A phenylalanine on a loop stands out in this site on a bacterial DUF3368 domain-containing protein, among neighbours that are largely polar or acidic. An 86-residue helical minibinder was modelled against it. All structures were predictions, and computation alone decided whether a swap strengthened, weakened or preserved binding.

Target sequence: MSVISNTTVISNFASIGQLDVLRQLFGSLAISTEVYHEIEVGLEEGYRFYEGIDQVMSPFSSDGWIQLTSMTDDQELRSFHEMPARLHRGESSCLAIARHRNWLLLTDDRNARQEAMRQGIRVSGSIGCLVLAVDQGISSLSEANIWLDEMIKQGYHSPVTDLTPLIQPR

Starting binder: NKALEAFIKLLYAFYVTMKRESKEIEALIENNPEAKKEFKEAKAELYDMAFKIAEKFADSLESENKKEYLYEYIKFAKELVAKQRQ

In silico complex, binder last:
């Protein structure tokens, strides 16, 4: 299953130094060129948790597991330009790509999630990734709850503060 | 399609390489004002050449949607380079 993410999920995991969890979950992850532009702007504004992200990105690193992806189909470009004005370019590009390629979208942005649901695009977020990490044995429940708390302290507006009710016994 | 995606990836690779290699070169010539001036000018010329090539490629595209998309990208890239003030 191919997976594309906007900046919200990536920033949550990067802000706590756990970006590699996404690699362990998905093997590879796409971001759009528009999302990469947002990351570069963030680096210029002093958001240091993005430092070194090019070292894990293809084509910038031979070992890159985050794949830079562009809208190159007219259907994708048309969808991109028709997105609601409340969506930023990074969100709109990820939605357009996910729609036309039938990919999973990772986003925590409420507007992007609402649009994904309206269009029938499969969507998950940071909570879904944390739950999956516990389910797959990448982390313990206790460790994932610590990560969630750290994300919240870094500014993540989480719908929950405890992952326990969302976890099924292995 | 594949050609447009490959070209966009090439432009991003060029930008990242320029940014990374420029930091290394600037450290090596930190105490040489003439070398710093010449490197700054050479850097600006390389970016200008890359943007001109990108614009020529955009002008060759038959799809107006793809042409507009690439020009929007070129505009953002020019703004990023201008902000670095290097």
């Amino acid at each position: 299953m191919s997976v594309i993410s906007n900046t919200t999920v990536i920033s949550n995991f990067a802000s706590i130094g756990q970006l590699d969890v996404l690699r362990q979950l998905f093997g590879s992850l796409a971001i759009s060129t528009e999302v990469y532009h947002e990351i570069e702007v963030g680096l210029e504004e002093g958001y240091r948790f993005y430092e070194g992200i090019d070292q894990v990105m293809s084509p910038f690193s031979s070992d890159g597991w985050i794949q830079l992806t562009s809208m190159t189909d007219d259907q994708e470009l048309r969808s991109f330009h028709e997105m609601p004005a409340r969506l930023h370019r990074g969100e709109s590009s990820c939605l357009a790509i996910a729609r036309h390629r039938n990919w999973l979208l990772l986003t925590d942005d409420r507007n992007a999630r609402q649009e994904a649901m309206r269009q029938g695009i499969r969507v998950s977020g940071s909570i879904g990734c944390l739950v999956l990490a516990v389910d797959q044995g990448i982390s313990s429940l206790s460790e994932a709850n610590i990560w969630l708390d750290e994300m919240i302290k870094q500014g993540y507006h989480s719908p929950v503060t405890d992952l326990t009710p969302l976890i099924q016994p292995r | 399609n594949k050609a447009l995606e490959a070209f966009i990836k090439l432009l991003y690779a060029f930008y990242v390489t320029m940014k990374r290699e420029s930091k290394e070169i600037e450290a090596l010539i930190e105490n040489n004002p003439e070398a710093k001036k010449e490197f700054k000018e050479a850097k600006a010329e390389l970016y200008d050449m890359a943007f001109k090539i990108a614009e020529k490629f955009a002008d060759s595209l038959e799809s107006e949607n793809k042409k507009e998309y690439l020009y929007e990208y070129i505009k953002f890239a020019k703004e990023l380079v201008a902000k670095q003030r290097q």

At the start, the binder's first helix lay across the target's F60, Y36 and D54, while its third ran past the target's L77, E34 and R89. Both reached the target's H37 and E40. Every swap below was made in the binder, on the best design so far.

## Positions 15 and 72

Swapping Y to F at position 15 and E to Q at position 72 left the ranking about the same. Without its hydroxyl, the binder's F15 lost steady contact with the target's E40, while Q72 traded a salt bridge to the target's R89 for a hydrogen bond. Neither original link appeared essential, but the starting design stayed.

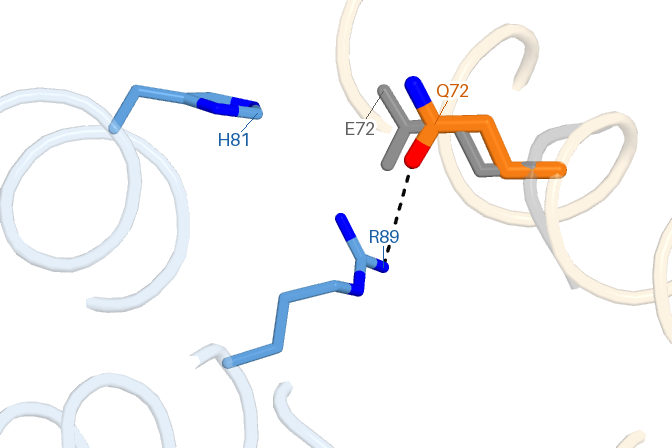
E to Q at position 72 near the target's H81 and R89, with the old side chain gray, the new one orange and target residues blue. Dashes in these pictures mark polar contacts in a single prediction; the description keeps to bonds found in a majority of the models.

## Positions 12 and 69

With Y to D at position 12 and Y to F at position 69, the mutant ranked lower and could not be placed reliably. The binder's Y12 had nestled among the target's T33, Y36, H37, F60 and L68, a largely nonpolar setting that probably suits a small charged aspartate poorly. Phenylalanine also lacks the hydroxyl with which the binder's Y69 had bonded to the target's T33 and E34, so either swap could have been responsible.

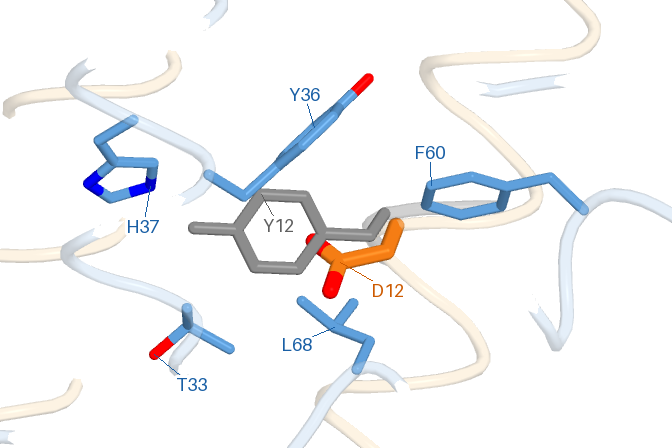
Y to D at position 12, laid onto the earlier design's pose, with the target's T33, Y36, H37, F60 and L68.

## Positions 1 and 66

N to A at position 1 and K to L at position 66 made little difference to the prediction. The binder's A1 rested against the target's T72 in place of a backbone hydrogen bond, and L66 touched the target's D73 as well as L77. Neither swap was kept.

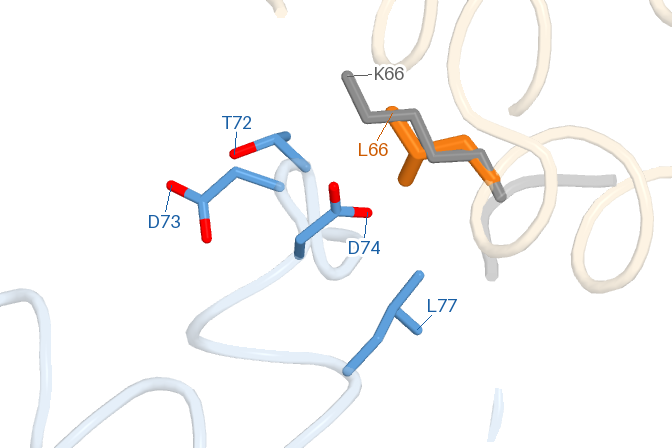
K to L at position 66 beside the target's T72, D73, D74 and L77.

## Positions 4 and 15

The mutant carrying L to E at position 4 and Y to E at position 15 came out behind, with an uncertain binding pose. The binder's L4 had leaned on the target's T72, and Y15 on its E40. Since phenylalanine had been tolerated at 15, repulsion between glutamates seemed likelier than the missing hydroxyl as a cause, though position 4 may have contributed.

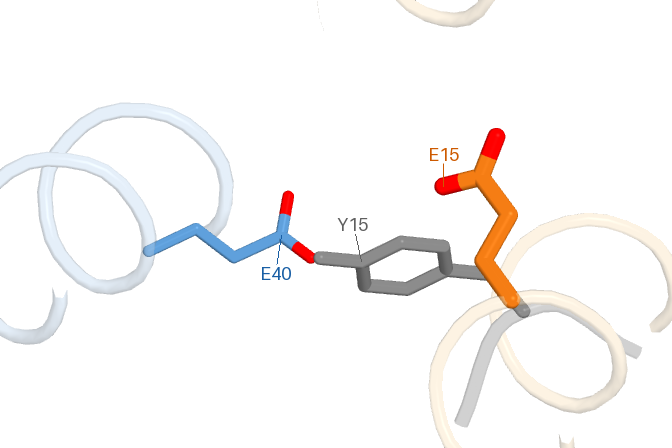
Y to E at position 15 near the target's E40.

## Positions 65 and 83

N to H at position 65 and K to R at position 83 ranked higher, and both were carried forward. The binder's H65 covered the target's D74 in addition to L77. Its R83 grazed the target's V41 and E44, where lysine had made no lasting contact. Broader coverage and a positive charge near an acid may both have helped, even though the binder's Y12 let go of the target's H37.

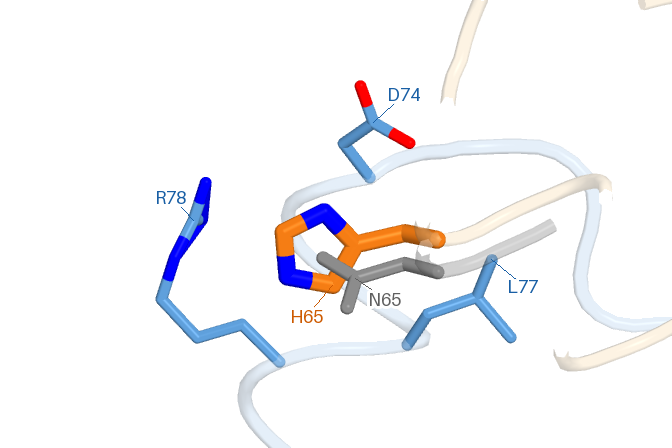
N to H at position 65 with the target's D74, L77 and R78.

## Positions 65 and 76

The prediction was roughly level after H to L at position 65 and F to L at position 76. The binder's L65 lay against the target's D74 and R78 rather than D74 and L77, and L76 still met the target's H37. Neither position seemed to require a ring. The best design so far was unchanged.

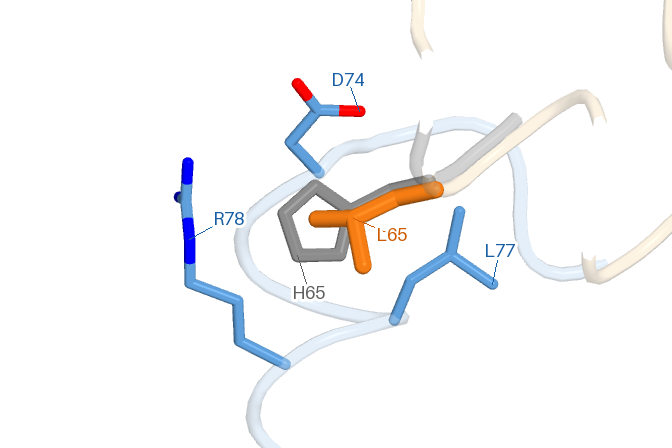
H to L at position 65 alongside the target's D74, L77 and R78.

## Positions 20 and 68

R to T at position 20, paired with E to A at position 68, ranked lower and gave no dependable pose. The binder's R20 had by now formed a salt bridge with the target's D54, which short, neutral threonine cannot do. That loss was the more obvious suspect, as the binder's E68 had no stable target contact, but it was not tested alone.

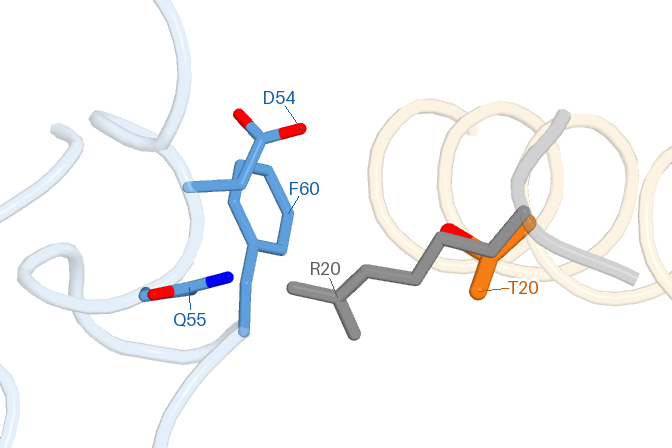
R to T at position 20 near the target's D54, Q55 and F60.

## Positions 66 and 73

K to H at position 66 and Y to Q at position 73 came out far ahead, making a new best design so far. The binder's Q73 kept the hydrogen bonds that tyrosine had been making to the target's T33 and E34, without pressing a ring against them. Its H66, like the lysine, only skimmed the loop and helix around the target's D74. A slimmer amide may have let the helix settle, as the binder's Y69 now packed against the target's E34, but the contacts did not fully explain so large a gain.

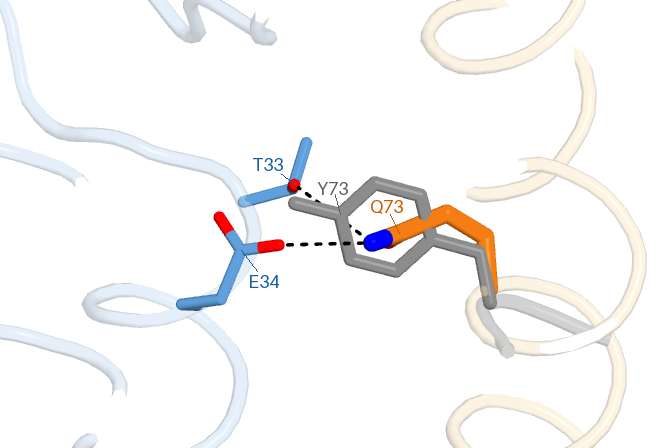
Y to Q at position 73 facing the target's T33 and E34.

## Positions 19 and 83

Changing K to Y at position 19 and R to H at position 83 put the mutant behind. The binder's Y19 lost the salt bridge to the target's E40, and H83 reached the target's E44 but no longer V41. Both swaps removed positive charge beside glutamates, a plausible reason for the drop.

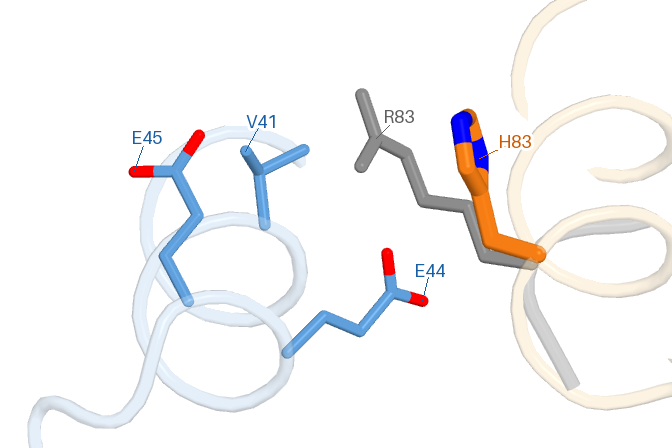
R to H at position 83 with the target's V41, E44 and E45.

## Positions 8 and 16

A lower ranking followed I to N at position 8 and V to Y at position 16. The binder's N8 exchanged packing on the target's T33 and S70 for a hydrogen bond to S70, and Y16 added one to the target's D54. However, the binder's Y12 and A13 both came away from the target's F60. The new polar links apparently could not make up for disturbed nonpolar packing.

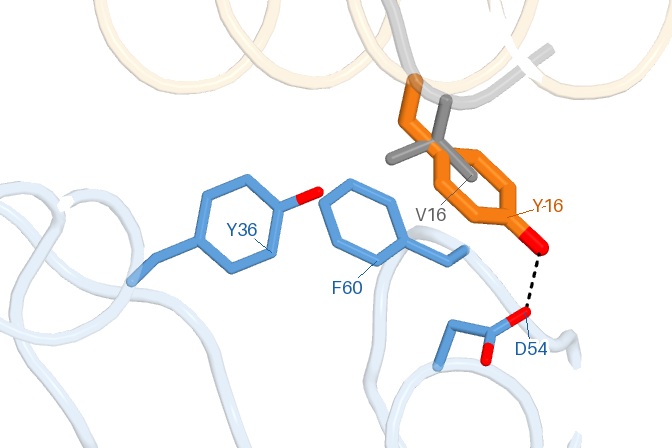
V to Y at position 16 among the target's Y36, D54 and F60.

## Position 72

On its own, E to Q at position 72 ranked about the same and was not adopted. The binder's glutamine lost both the salt bridge and the packing with the target's R89, suggesting that this pairing added little to predicted binding.

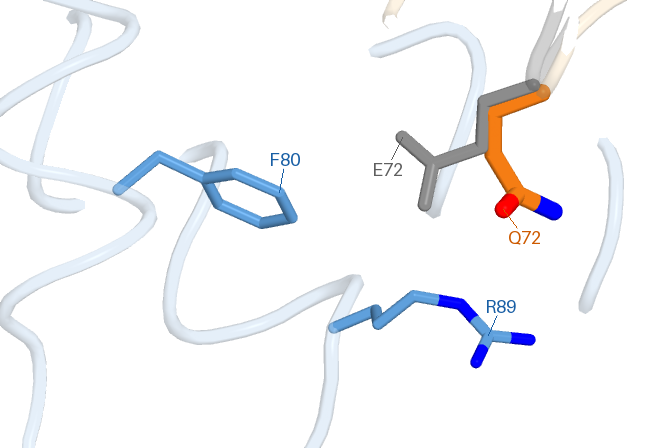
E to Q at position 72 near the target's F80 and R89.

## Positions 5 and 12

E to S at position 5 and Y to H at position 12 produced a near tie, and the best design so far stayed. The binder's S5 lost a hydrogen bond to the backbone of the target's S70. Its H12 kept tyrosine's packing on the target's T33, Y36, F60 and L68 and bonded to H37. Unlike aspartate, histidine offers a flat ring, which may be what this spot needed.

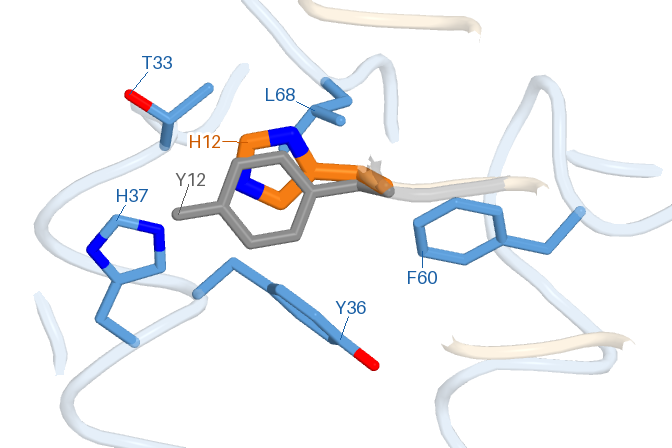
Y to H at position 12 amid the target's T33, Y36, H37, F60 and L68.

## Position 76

The single swap of F to M at position 76 came out ahead in the prediction and was retained. The binder's phenylalanine had touched the target's H37 and R89. Methionine lay along E34 and H37 instead, with its backbone hydrogen-bonded to H37, and the binder's E79 bonded to that histidine too. A flexible chain probably fitted this surface better than a rigid ring.

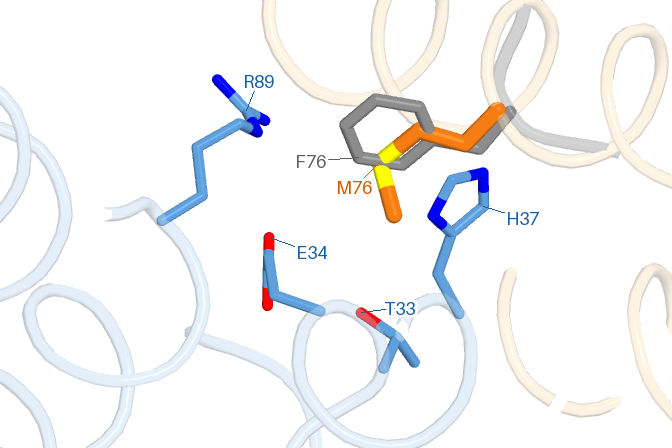
F to M at position 76 with the target's T33, E34, H37 and R89.

## Positions 4 and 80

L to I at position 4 and L to E at position 80 ranked far lower. The binder's I4 lost only a faint touch on the target's M71. Its E80 hydrogen-bonded to the target's H37 but brought negative charge close to the target's E40 and E44, where leucine had been neutral. Repulsion was the likeliest explanation.

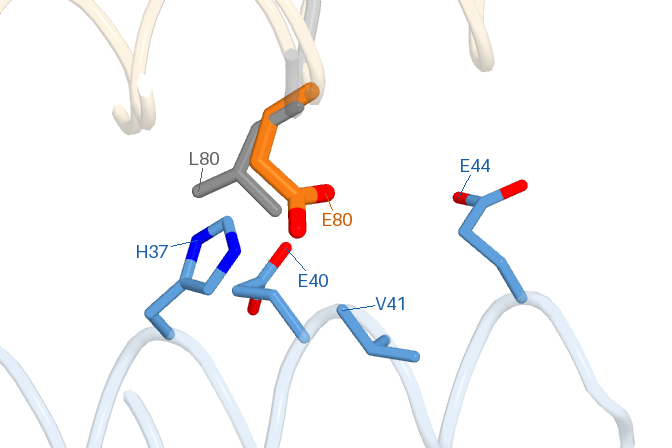
L to E at position 80 beside the target's H37, E40, V41 and E44.

## Positions 5 and 20

The prediction put E to T at position 5 with R to Y at position 20 behind the best design so far. The binder's T5 still touched the target's T72 but lost the bond to its S70 backbone. Y20 hydrogen-bonded to the target's D54, yet gave up arginine's salt bridge and its bonds to the backbone of D54 and F60. Since serine had been tolerated at 5, suspicion again fell on losing the arginine.

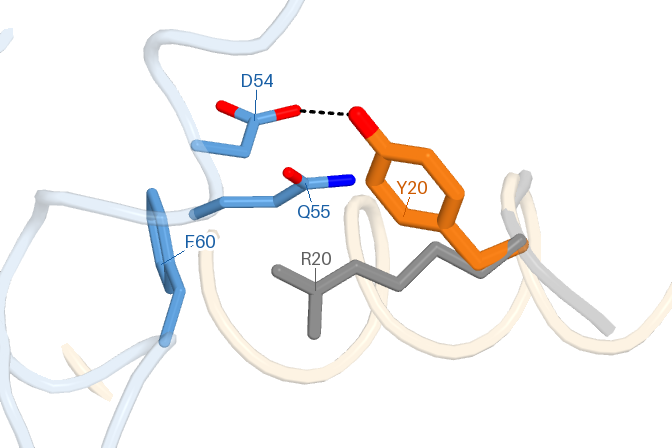
R to Y at position 20 near the target's D54, Q55 and F60.

## Positions 79 and 80

With E to M at position 79 and L to M at position 80, the mutant ranked lower. The binder's M80 packed on the target's H37 and E40 as leucine had, but M79 made no lasting contact. The hydrogen bonds to H37 from the binder's position 79 and M76 backbone both disappeared, which may have explained the decline.

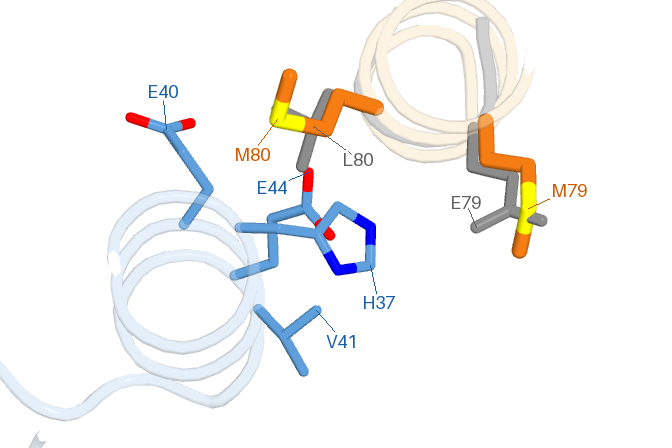
L to M at position 80 and E to M at position 79, with the target's H37, E40, V41 and E44.

## Positions 65 and 79

H to L at position 65 and E to D at position 79 ranked higher, and both were kept. The binder's L65 packed on the target's D74 and L77, which histidine had by then only brushed. Its D79 preserved the hydrogen bond to the target's H37 with a shorter, less mobile side chain. Leucine at 65 had earlier brought no gain with a different partner swap, so the credit could not be assigned.

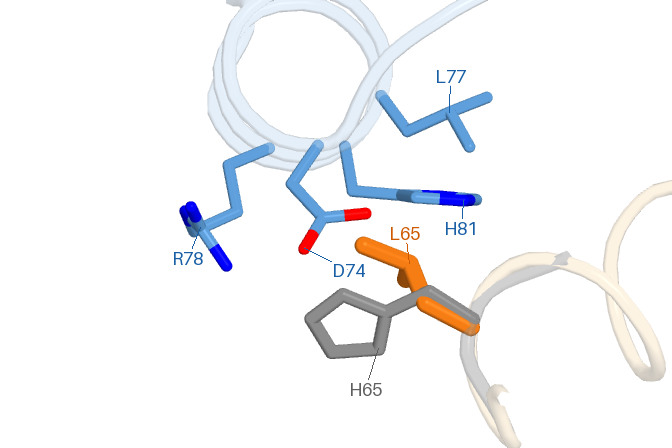
H to L at position 65 with the target's D74, L77, R78 and H81.

## What the target wants

That last mutant was the best overall, ranking far higher than the start, with a confidently predicted interface. It differed by L65, H66, Q73, M76, D79 and R83, all on the binder's third helix.

Final binder: NKALEAFIKLLYAFYVTMKRESKEIEALIENNPEAKKEFKEAKAELYDMAFKIAEKFADSLESELHKEYLYEQIKMAKDLVARQRQ

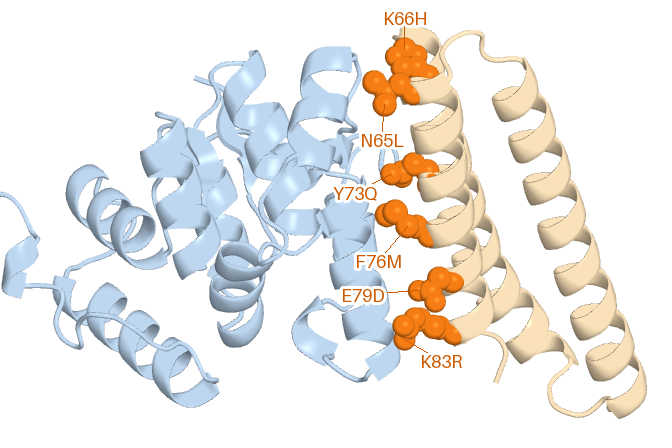
The final complex, with the target pale blue, the binder pale orange and side chains that differ from the start as orange spheres.

On the binder's first helix, the predictions favored a ring at 12 and compact nonpolar residues at 13 and 16 around the target's F60, with isoleucine at 8. They also favored K19 and R20 opposite the target's E40 and D54.

On the third helix, the favored design placed L65 and Y69 against the target's L77, H66 by its D74, and Q73 in hydrogen bonds with its T33 and E34. Around the target's H37, the predictions preferred methionine at 76, a hydrogen-bonding carboxylate at 79 and leucine at 80, with R83 reaching toward the target's E44. The salt bridge from binder position 72 appeared optional.

Most swaps were tested in pairs, so these individual preferences are inferences. The predictions argued against acids at binder positions 12, 15 and 80, against removing positive charges that face the target's acids, and against gaining hydrogen bonds at the cost of packing on the target's F60.